Q: What chemical problem does this site pose for a binder?

A: The target is a DUF6894 family protein from an unclassified Bradyrhizobium, and the site spans helix and strand surfaces where hydrophobic side chains lie among charged ones, many of them acidic. A binder has to cover the greasy parts while leaving the charges and backbone polar groups with partners or water. Every structure and outcome here is a prediction, and none rests on a binding measurement.

Q: The target sequence is: MPRYVFRIRQGTYSSDVHVDLADHDAAWHEGAKVCSDLIRDVVEDLKDSPEWRLEVSDEADEPLYLFRLTAETFKKE

The starting binder, a nanobody, is: QVQLVESGGGLVQAGDSLRLSCAASGRLINTHAIAWFRQAPGKEREFVAAIYWYFTGEYYADSVRGRFTISKDNAKNTVNLRMNSLKSEDTAIYYCAALGNSDSDDFYDEEEYDYWGQGTQVTVSS

Structure prediction before any mutation:
Amino acid sequence: MPRYVFRIRQGTYSSDVHVDLADHDAAWHEGAKVCSDLIRDVVEDLKDSPEWRLEVSDEADEPLYLFRLTAETFKKE
Amino acid sequence: QVQLVESGGGLVQAGDSLRLSCAASGRLINTHAIAWFRQAPGKEREFVAAIYWYFTGEYYADSVRGRFTISKDNAKNTVNLRMNSLKSEDTAIYYCAALGNSDSDDFYDEEEYDYWGQGTQVTVSS
């Protein structure tokens, strides 16, 4: 079963997860599920760390997908 | 920082089932995995089961595979351990632990876990 690497990055936070999945499509859906499950927690941090990334690679470290959440503040008080 | 509180321990008979719960609170965004460890009297603490917090994946020690089931509820911030077909050798203090920022997939190494609960006693009489 192919192994995929999921890399979470936000500010100084870093986490690498290895997951055995059937194929690239399964890796996409895993990444999308992770984004859906954690979005509430991520938005709490986006004001101070305005970019969160989930990078998906195959076991040869070839990039497959990038999920990115960003927030911008335009209003000044 | 993460706080963990175990519950559900008790005294049961061999062959019974029991459900442990681990309530997690605090900043969970950086939680990689939550695991159960156990320590029997006079023994070293040993790995029981682990589950990724956001990703798919459950892992079990060989001694509990097929009898124990780990599960999570992200909406309630809980991890559960359902223990079926309990044996006297399952008697131990059960600890919930959280693995934070990690570049390793070594779930079995207790030294890697950043946060620990205080434990809940499970006693299985024969």
């Amino acid at each position: 079963m192919p192994r995929y690497v999921f890399r979470i990055r936000q500010g100084t936070y870093s986490s690498d997860v290895h997951v055995d999945l059937a194929d690239h499509d399964a890796a996409w859906h895993e990444g999308a599920k992770v984004c859906s499950d954690l979005i509430r927690d991520v938005v709490e941090d986006l004001k101070d760390s305005p970019e969160w990334r989930l990078e998906v690679s195959d076991e040869a470290d070839e990039p497959l997908y990038l999920f990115r959440l960003t927030a911008e503040t335009f209003k000044k008080e | 920082q993460v706080q963990l509180v175990e519950s559900g321990g008790g005294l049961v008979q061999a062959g019974d089932s029991l459900r442990l719960s681990c309530a997690a609170s605090g900043r969970l965004i950086n939680t990689h995995a939550i695991a159960w460890f156990r320590q029997a009297p006079g023994k070293e603490r040993e790995f029981v089961a682990a589950i990724y917090w956001y990703f798919t994946g459950e892992y079990y020690a060989d001694s509990v595979r097929g009898r124990f089931t780990i599960s999570k509820d992200n909406a309630k911030n809980t991890v559960n351990l359902r223990m079926n077909s309990l044996k006297s050798e399952d008697t131990a203090i059960y600890y919930c632990a959280a693995l934070g920022n990690s570049d390793s997939d070594d779930f079995y190494d207790e030294e890697e876990y950043d946060y620990w609960g205080q434990g809940t006693q499970v006693t299985v009489s024969s």

Numbering is sequential along each chain, with no antibody scheme. How do the two meet?

A: In the binder's CDR2, Phe55 sits among the target's Phe6, Ile8, Val17, Val19, Glu30, Val34 and Leu54, with binder Tyr52, Tyr54 and Thr56 making contacts nearby. CDR1 reaches both helix and strand, and CDR3 lies along target Tyr13 to Asp16.

Q: With that as the working design, what does tyrosine in place of Phe55 do?

A: It scores below the start and is dropped. The phenyl ring has mostly nonpolar neighbours, where an added hydroxyl could be costly to bury. That is an inference, as the variant has no reliable pose.

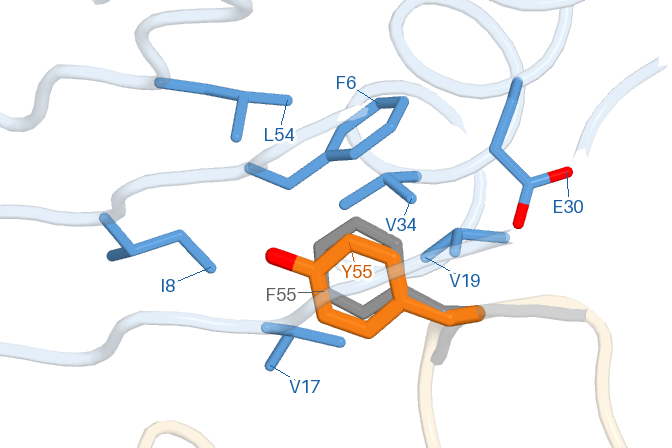
Tyrosine (orange) in place of binder Phe55 (gray), with target residues in blue, including Phe6, Val17 and Val34. Only one of the repeated predictions is pictured each time, with dashes for its possible hydrogen bonds; some don't hold up in repeat predictions, and the text doesn't count them.

Q: What about tyrosine in place of Ile29 in CDR1, together with glycine in place of Tyr54?

A: The pair scores about level with the start, which stays. Ile29 rests against target Leu38, Asp41 and Val42, while Tyr54 covers target Asp37 and Leu38 and hydrogen bonds to Asp41. Glycine gives up that ring and hydroxyl, but the variant's placement is too uncertain to show whether anything compensates.

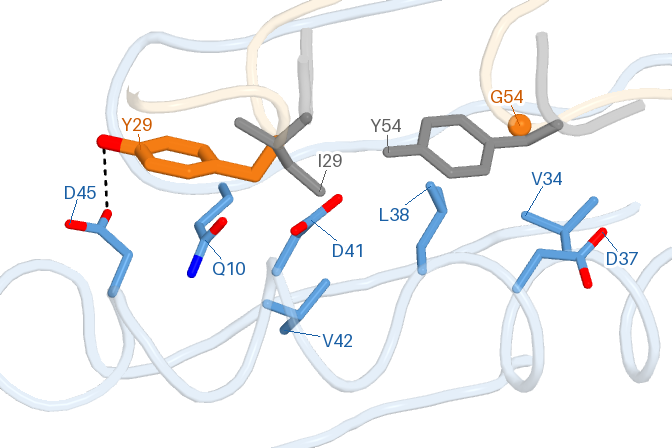
Tyrosine in place of Ile29 and glycine in place of Tyr54, near target Asp37, Leu38, Asp41 and Val42.

Q: And glutamate in place of Tyr54, with arginine in place of Asn101 in CDR3?

A: Expected affinity is about unchanged, and neither edit is kept. Asn101 touches target Tyr13 and hydrogen bonds to the Ser14 backbone. Glutamate near the target's Asp37 and Asp41 might seem unfavorable, but without a dependable pose the result remains unexplained.

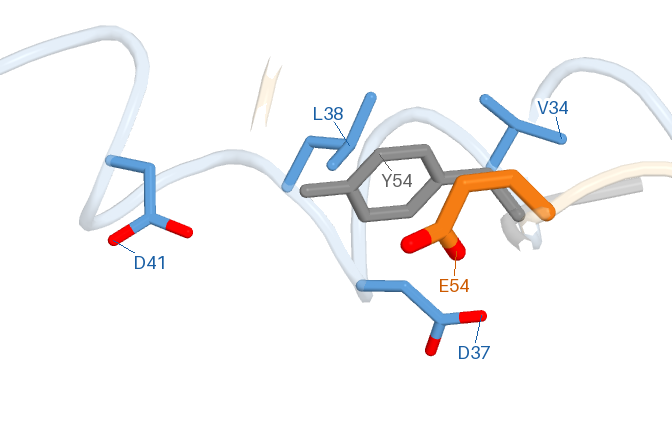
Glutamate in place of Tyr54, near target Val34, Asp37, Leu38 and Asp41.

Q: How does arginine in place of Tyr52 in CDR2 fare?

A: It scores far above the start and becomes the working design. Like tyrosine, arginine lies against target Val17 and hydrogen bonds to the His18 backbone, so its own contacts do not explain the gain. Elsewhere, binder Tyr54 gains contact with target Val34, and framework Asn74 meets target Asp37 and bonds through its backbone to Arg40, while binder Asn101 leaves target Tyr13. A flexible, positive side chain may let the nanobody settle better on this acidic surface.

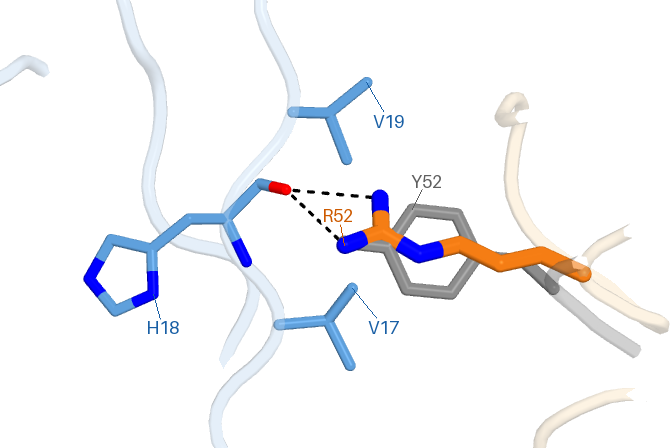
Arginine in place of Tyr52, beside target Val17, His18 and Val19.

Q: What happens with arginine in place of Ile29?

A: It scores level with the working design, so Ile29 stays. Arginine forms a salt bridge with target Asp45 and a hydrogen bond to Gln10, and still touches Asp41 and Val42, but it loses Leu38. The polar gains may only repay the lost packing and the cost of shedding water.

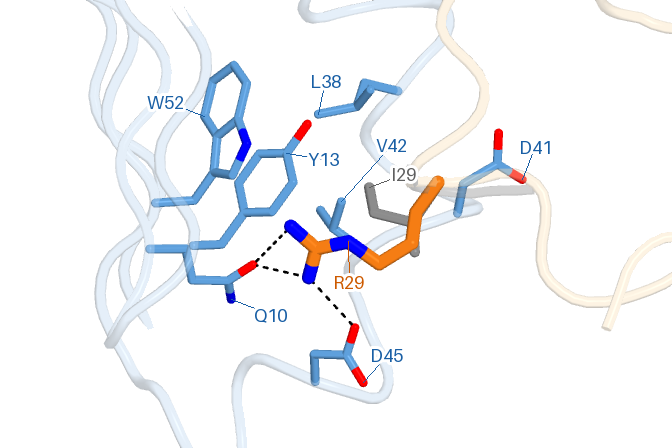
Arginine in place of Ile29, with target Gln10, Leu38, Asp41, Val42 and Asp45.

Q: And tryptophan in place of Phe55?

A: This is expected to reduce affinity greatly, and Phe55 stays. No trustworthy pose emerges. The hydrophobic pocket around target Phe6, Val17 and Val34 plausibly fits a phenyl ring better than the bulkier indole.

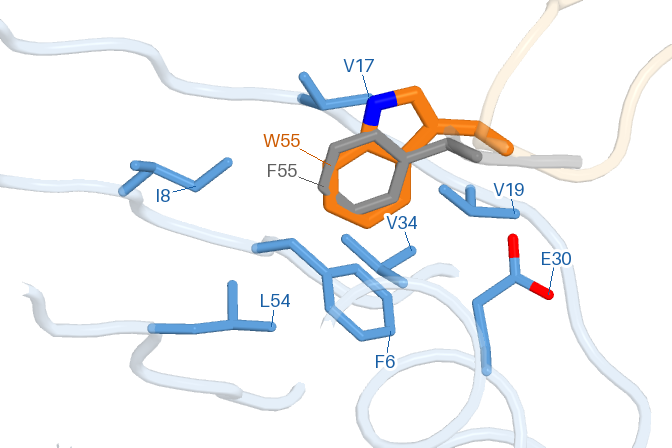
Tryptophan in place of Phe55, among target Phe6, Ile8, Val17, Val34 and Leu54.

Q: What does asparagine in place of Asp103 in CDR3 do?

A: Predicted affinity hardly moves, and the edit is set aside. In this design the aspartate only grazes target Ser15 and Asp16, and asparagine only grazes Asp16. Removing a negative charge near another probably matters little at so loose a contact.

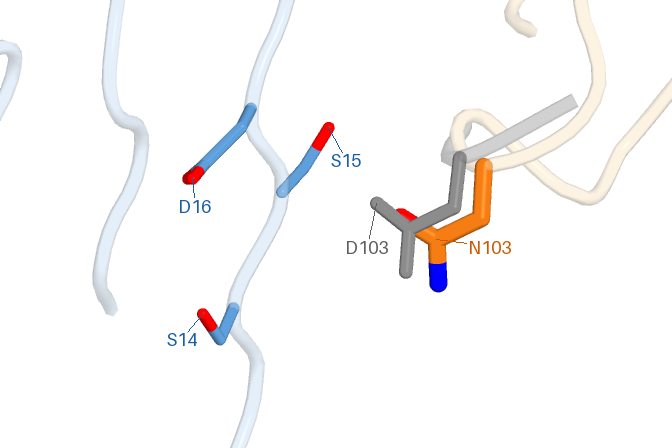
Asparagine in place of Asp103, near target Ser14, Ser15 and Asp16.

Q: What about isoleucine in place of Thr31 in CDR1?

A: The two score about alike, so threonine stays at this step. Neither has a lasting contact with the target. Binder Tyr54 gains contacts with target Lys33 and Asp41, while binder Asn30, Asn74 and Ala75 lose theirs with target Tyr13, Asp37 and Arg40, respectively, in an apparently even exchange.

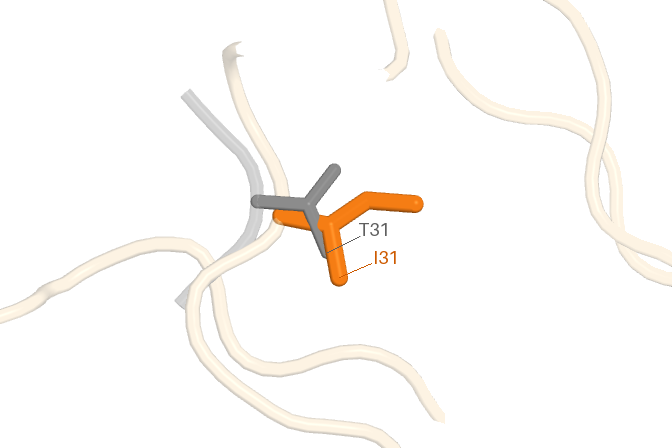
Isoleucine in place of Thr31, with no target residue close enough to draw.

Q: With Arg52 now in the binder, how does tyrosine in place of Phe55 fare?

A: It scores far below the working design and is discarded. Tyrosine still meets target Phe6, Val17, Val19 and Val34, but loses Ile8 and Leu54. Its hydroxyl shows no hydrogen bond to the target, which suggests that it unseats the ring and offers nothing in return.

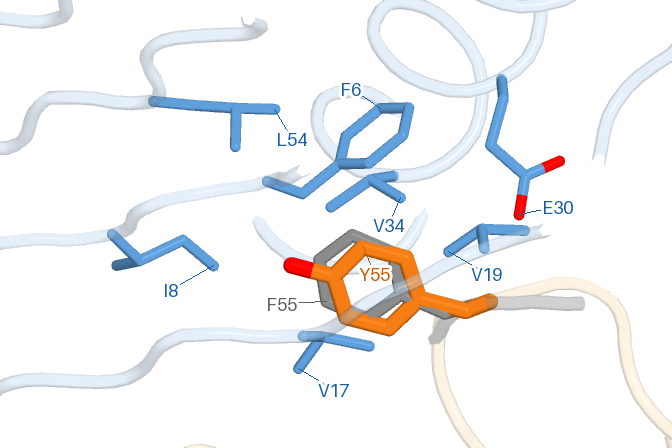
Tyrosine in place of Phe55, among target Phe6, Ile8, Val19, Val34 and Leu54.

Q: What follows from methionine in place of both Arg52 and Thr56?

A: The pair is expected to reduce affinity sharply and is not kept. Met52 still touches target Val17, but cannot donate arginine's hydrogen bond to the His18 backbone. Met56 keeps the backbone bond to target Glu30, but trades threonine's hydroxyl bond for simple packing. Either loss could matter, and this step cannot separate them.

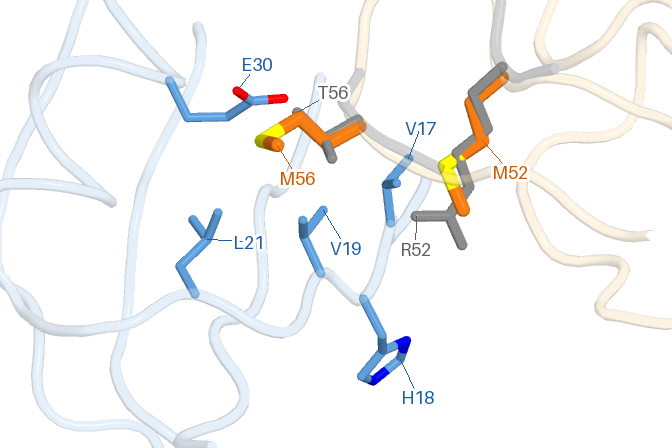
Methionine in place of Arg52 and Thr56, near target Val17, His18 and Glu30.

Q: And phenylalanine in place of Ile29?

A: That scores below the working design, which keeps isoleucine. The ring touches target Asp41, Val42 and Asp45 but misses Leu38. It seems to give up the same hydrophobic contact as arginine does, without the compensating polar bonds.

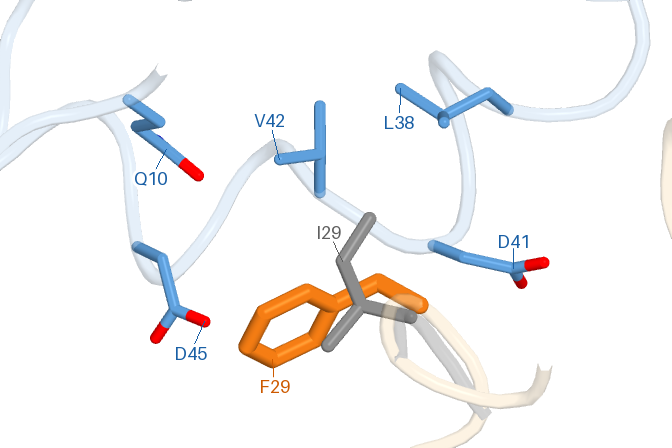
Phenylalanine in place of Ile29, near target Leu38, Asp41, Val42 and Asp45.

Q: What about tryptophan in place of Phe55, combined with aspartate in place of Ser102 in CDR3?

A: The combination scores far below the working design, and both edits are dropped. Aspartate gains a hydrogen bond to target Ser15, where serine has no stable partner. However, tryptophan misses target Leu54, and binder Ile29 loses target Leu38. Tryptophan alone is already very costly, so it is the likely cause, and aspartate's own effect is unclear.

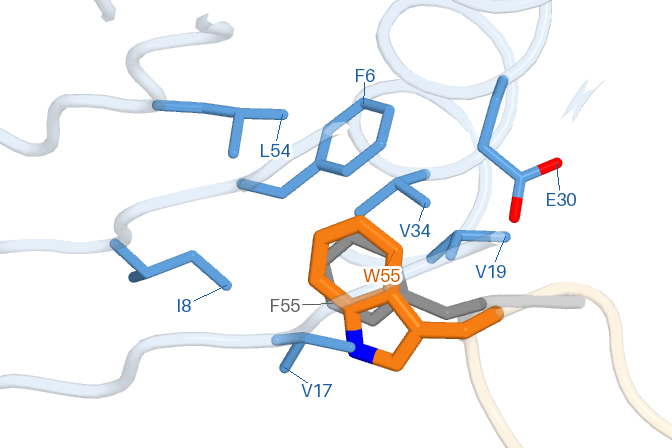
Tryptophan in place of Phe55, with target Phe6, Ile8, Val17, Val19 and Leu54.

Q: How about isoleucine in place of Thr31, with tyrosine in place of Ser102?

A: Together they are expected to enhance affinity, and both enter the working design. Tyr102 reaches target Ile8 and Val17, extending the cover over the hydrophobic patch that binder Phe55 occupies. Ile31 still has no lasting contact and is neutral alone, so tyrosine probably supplies the gain. Meanwhile, binder Tyr54 adds a backbone hydrogen bond to target Lys33, and binder Asn30, His32 and Asn74 lose packing against target Tyr13, Val17 and Asp37, respectively.

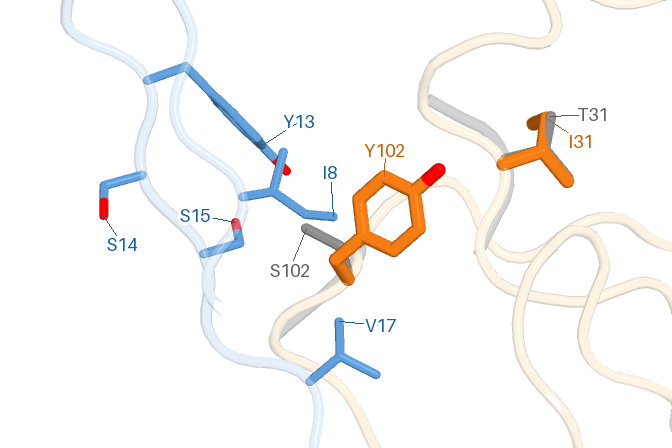
Tyrosine in place of Ser102 and isoleucine in place of Thr31, with target Ile8, Tyr13 and Val17.

Q: What do leucine in place of Arg27 in CDR1 and serine in place of Arg52 do?

A: They score far below the working design, so both arginines stay. Arg27's salt bridge to target Asp45 disappears, as does Arg52's bond to the target's His18 backbone, and neither replacement holds a contact. Binder Tyr54 also loses target Val34, though binder His32 regains target Val17. Lost reach and charge are plausible causes, but the blame cannot be divided between the edits.

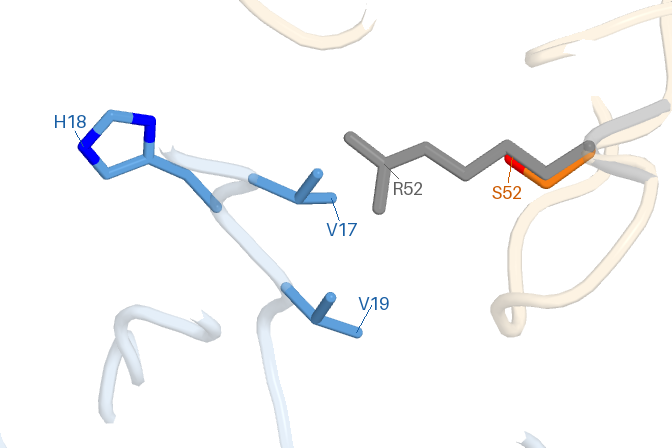
Serine in place of Arg52, near target Val17, His18 and Val19.

Q: And asparagine in place of Asp105 in CDR3?

A: No real change in affinity is predicted, and Asp105 remains. Aspartate just brushes target His18, and asparagine has no persistent contact, so this charge appears peripheral.

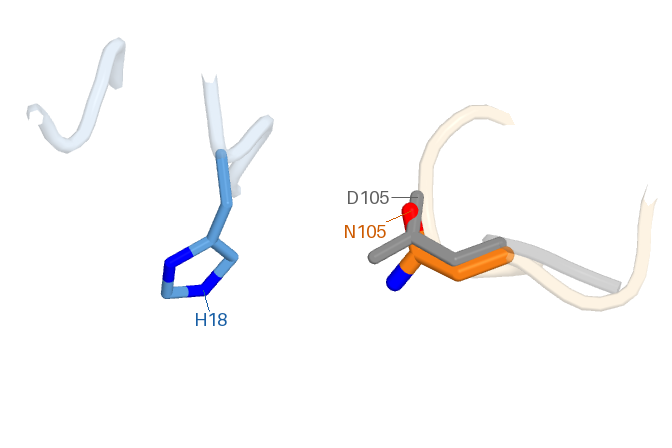
Asparagine in place of Asp105, near target His18.

Q: What does leucine in place of Ile29 do?

A: It scores above the working design and is carried forward. Leucine keeps target Leu38 and Val42, while neighbouring binder Leu28 takes over the contact with target Asp41. Moving the side chain's branch point may improve the fit against the helix. The contacts explain this only partly, since binder Tyr54 loses target Val34 and binder Asp103 comes close to the like charge of target Asp16.

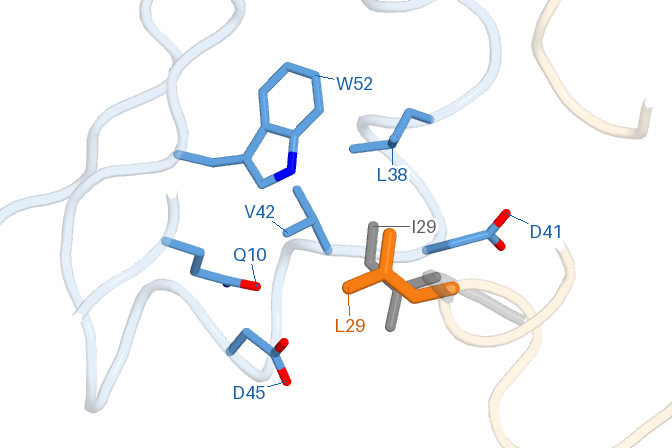
Leucine in place of Ile29, beside target Leu38, Asp41 and Val42.

Q: Which design is best overall?

A: The one carrying Leu29, Ile31, Arg52 and Tyr102. It scores far above the start, and its interface is predicted with confidence.

Its sequence is: QVQLVESGGGLVQAGDSLRLSCAASGRLLNIHAIAWFRQAPGKEREFVAAIRWYFTGEYYADSVRGRFTISKDNAKNTVNLRMNSLKSEDTAIYYCAALGNYDSDDFYDEEEYDYWGQGTQVTVSS

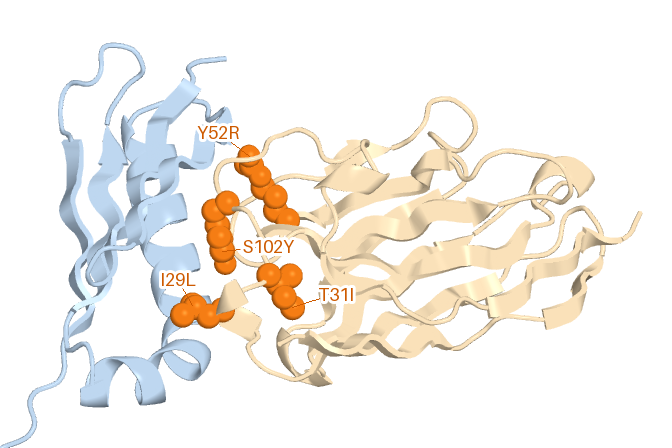
The whole final complex, with the target pale blue, the binder pale orange and the side chains that differ from the start as orange spheres.

Q: So what does this target want from a binder?

A: The predictions favor a hydrophobic centre of the proper shape: phenylalanine at binder position 55 in the pocket between strands and helix, tyrosine at 102 over target Ile8 and Val17, and leucine at 29 against target Leu38 and Val42.

Around it they favor polar partners, above all arginine at 52, which reaches the target's His18 backbone. The best design also pairs binder Arg27 with target Asp45, Thr56 with target Glu30 and Tyr54 with target Asp41, though no step isolates their worth. Binder positions 31, 103 and 105 seem indifferent to the edits tried.

The predictions argue against a hydroxyl or a larger ring at 55, phenylalanine at 29, and paired edits that strip the polar bonds from 52 along with those from 27 or 56.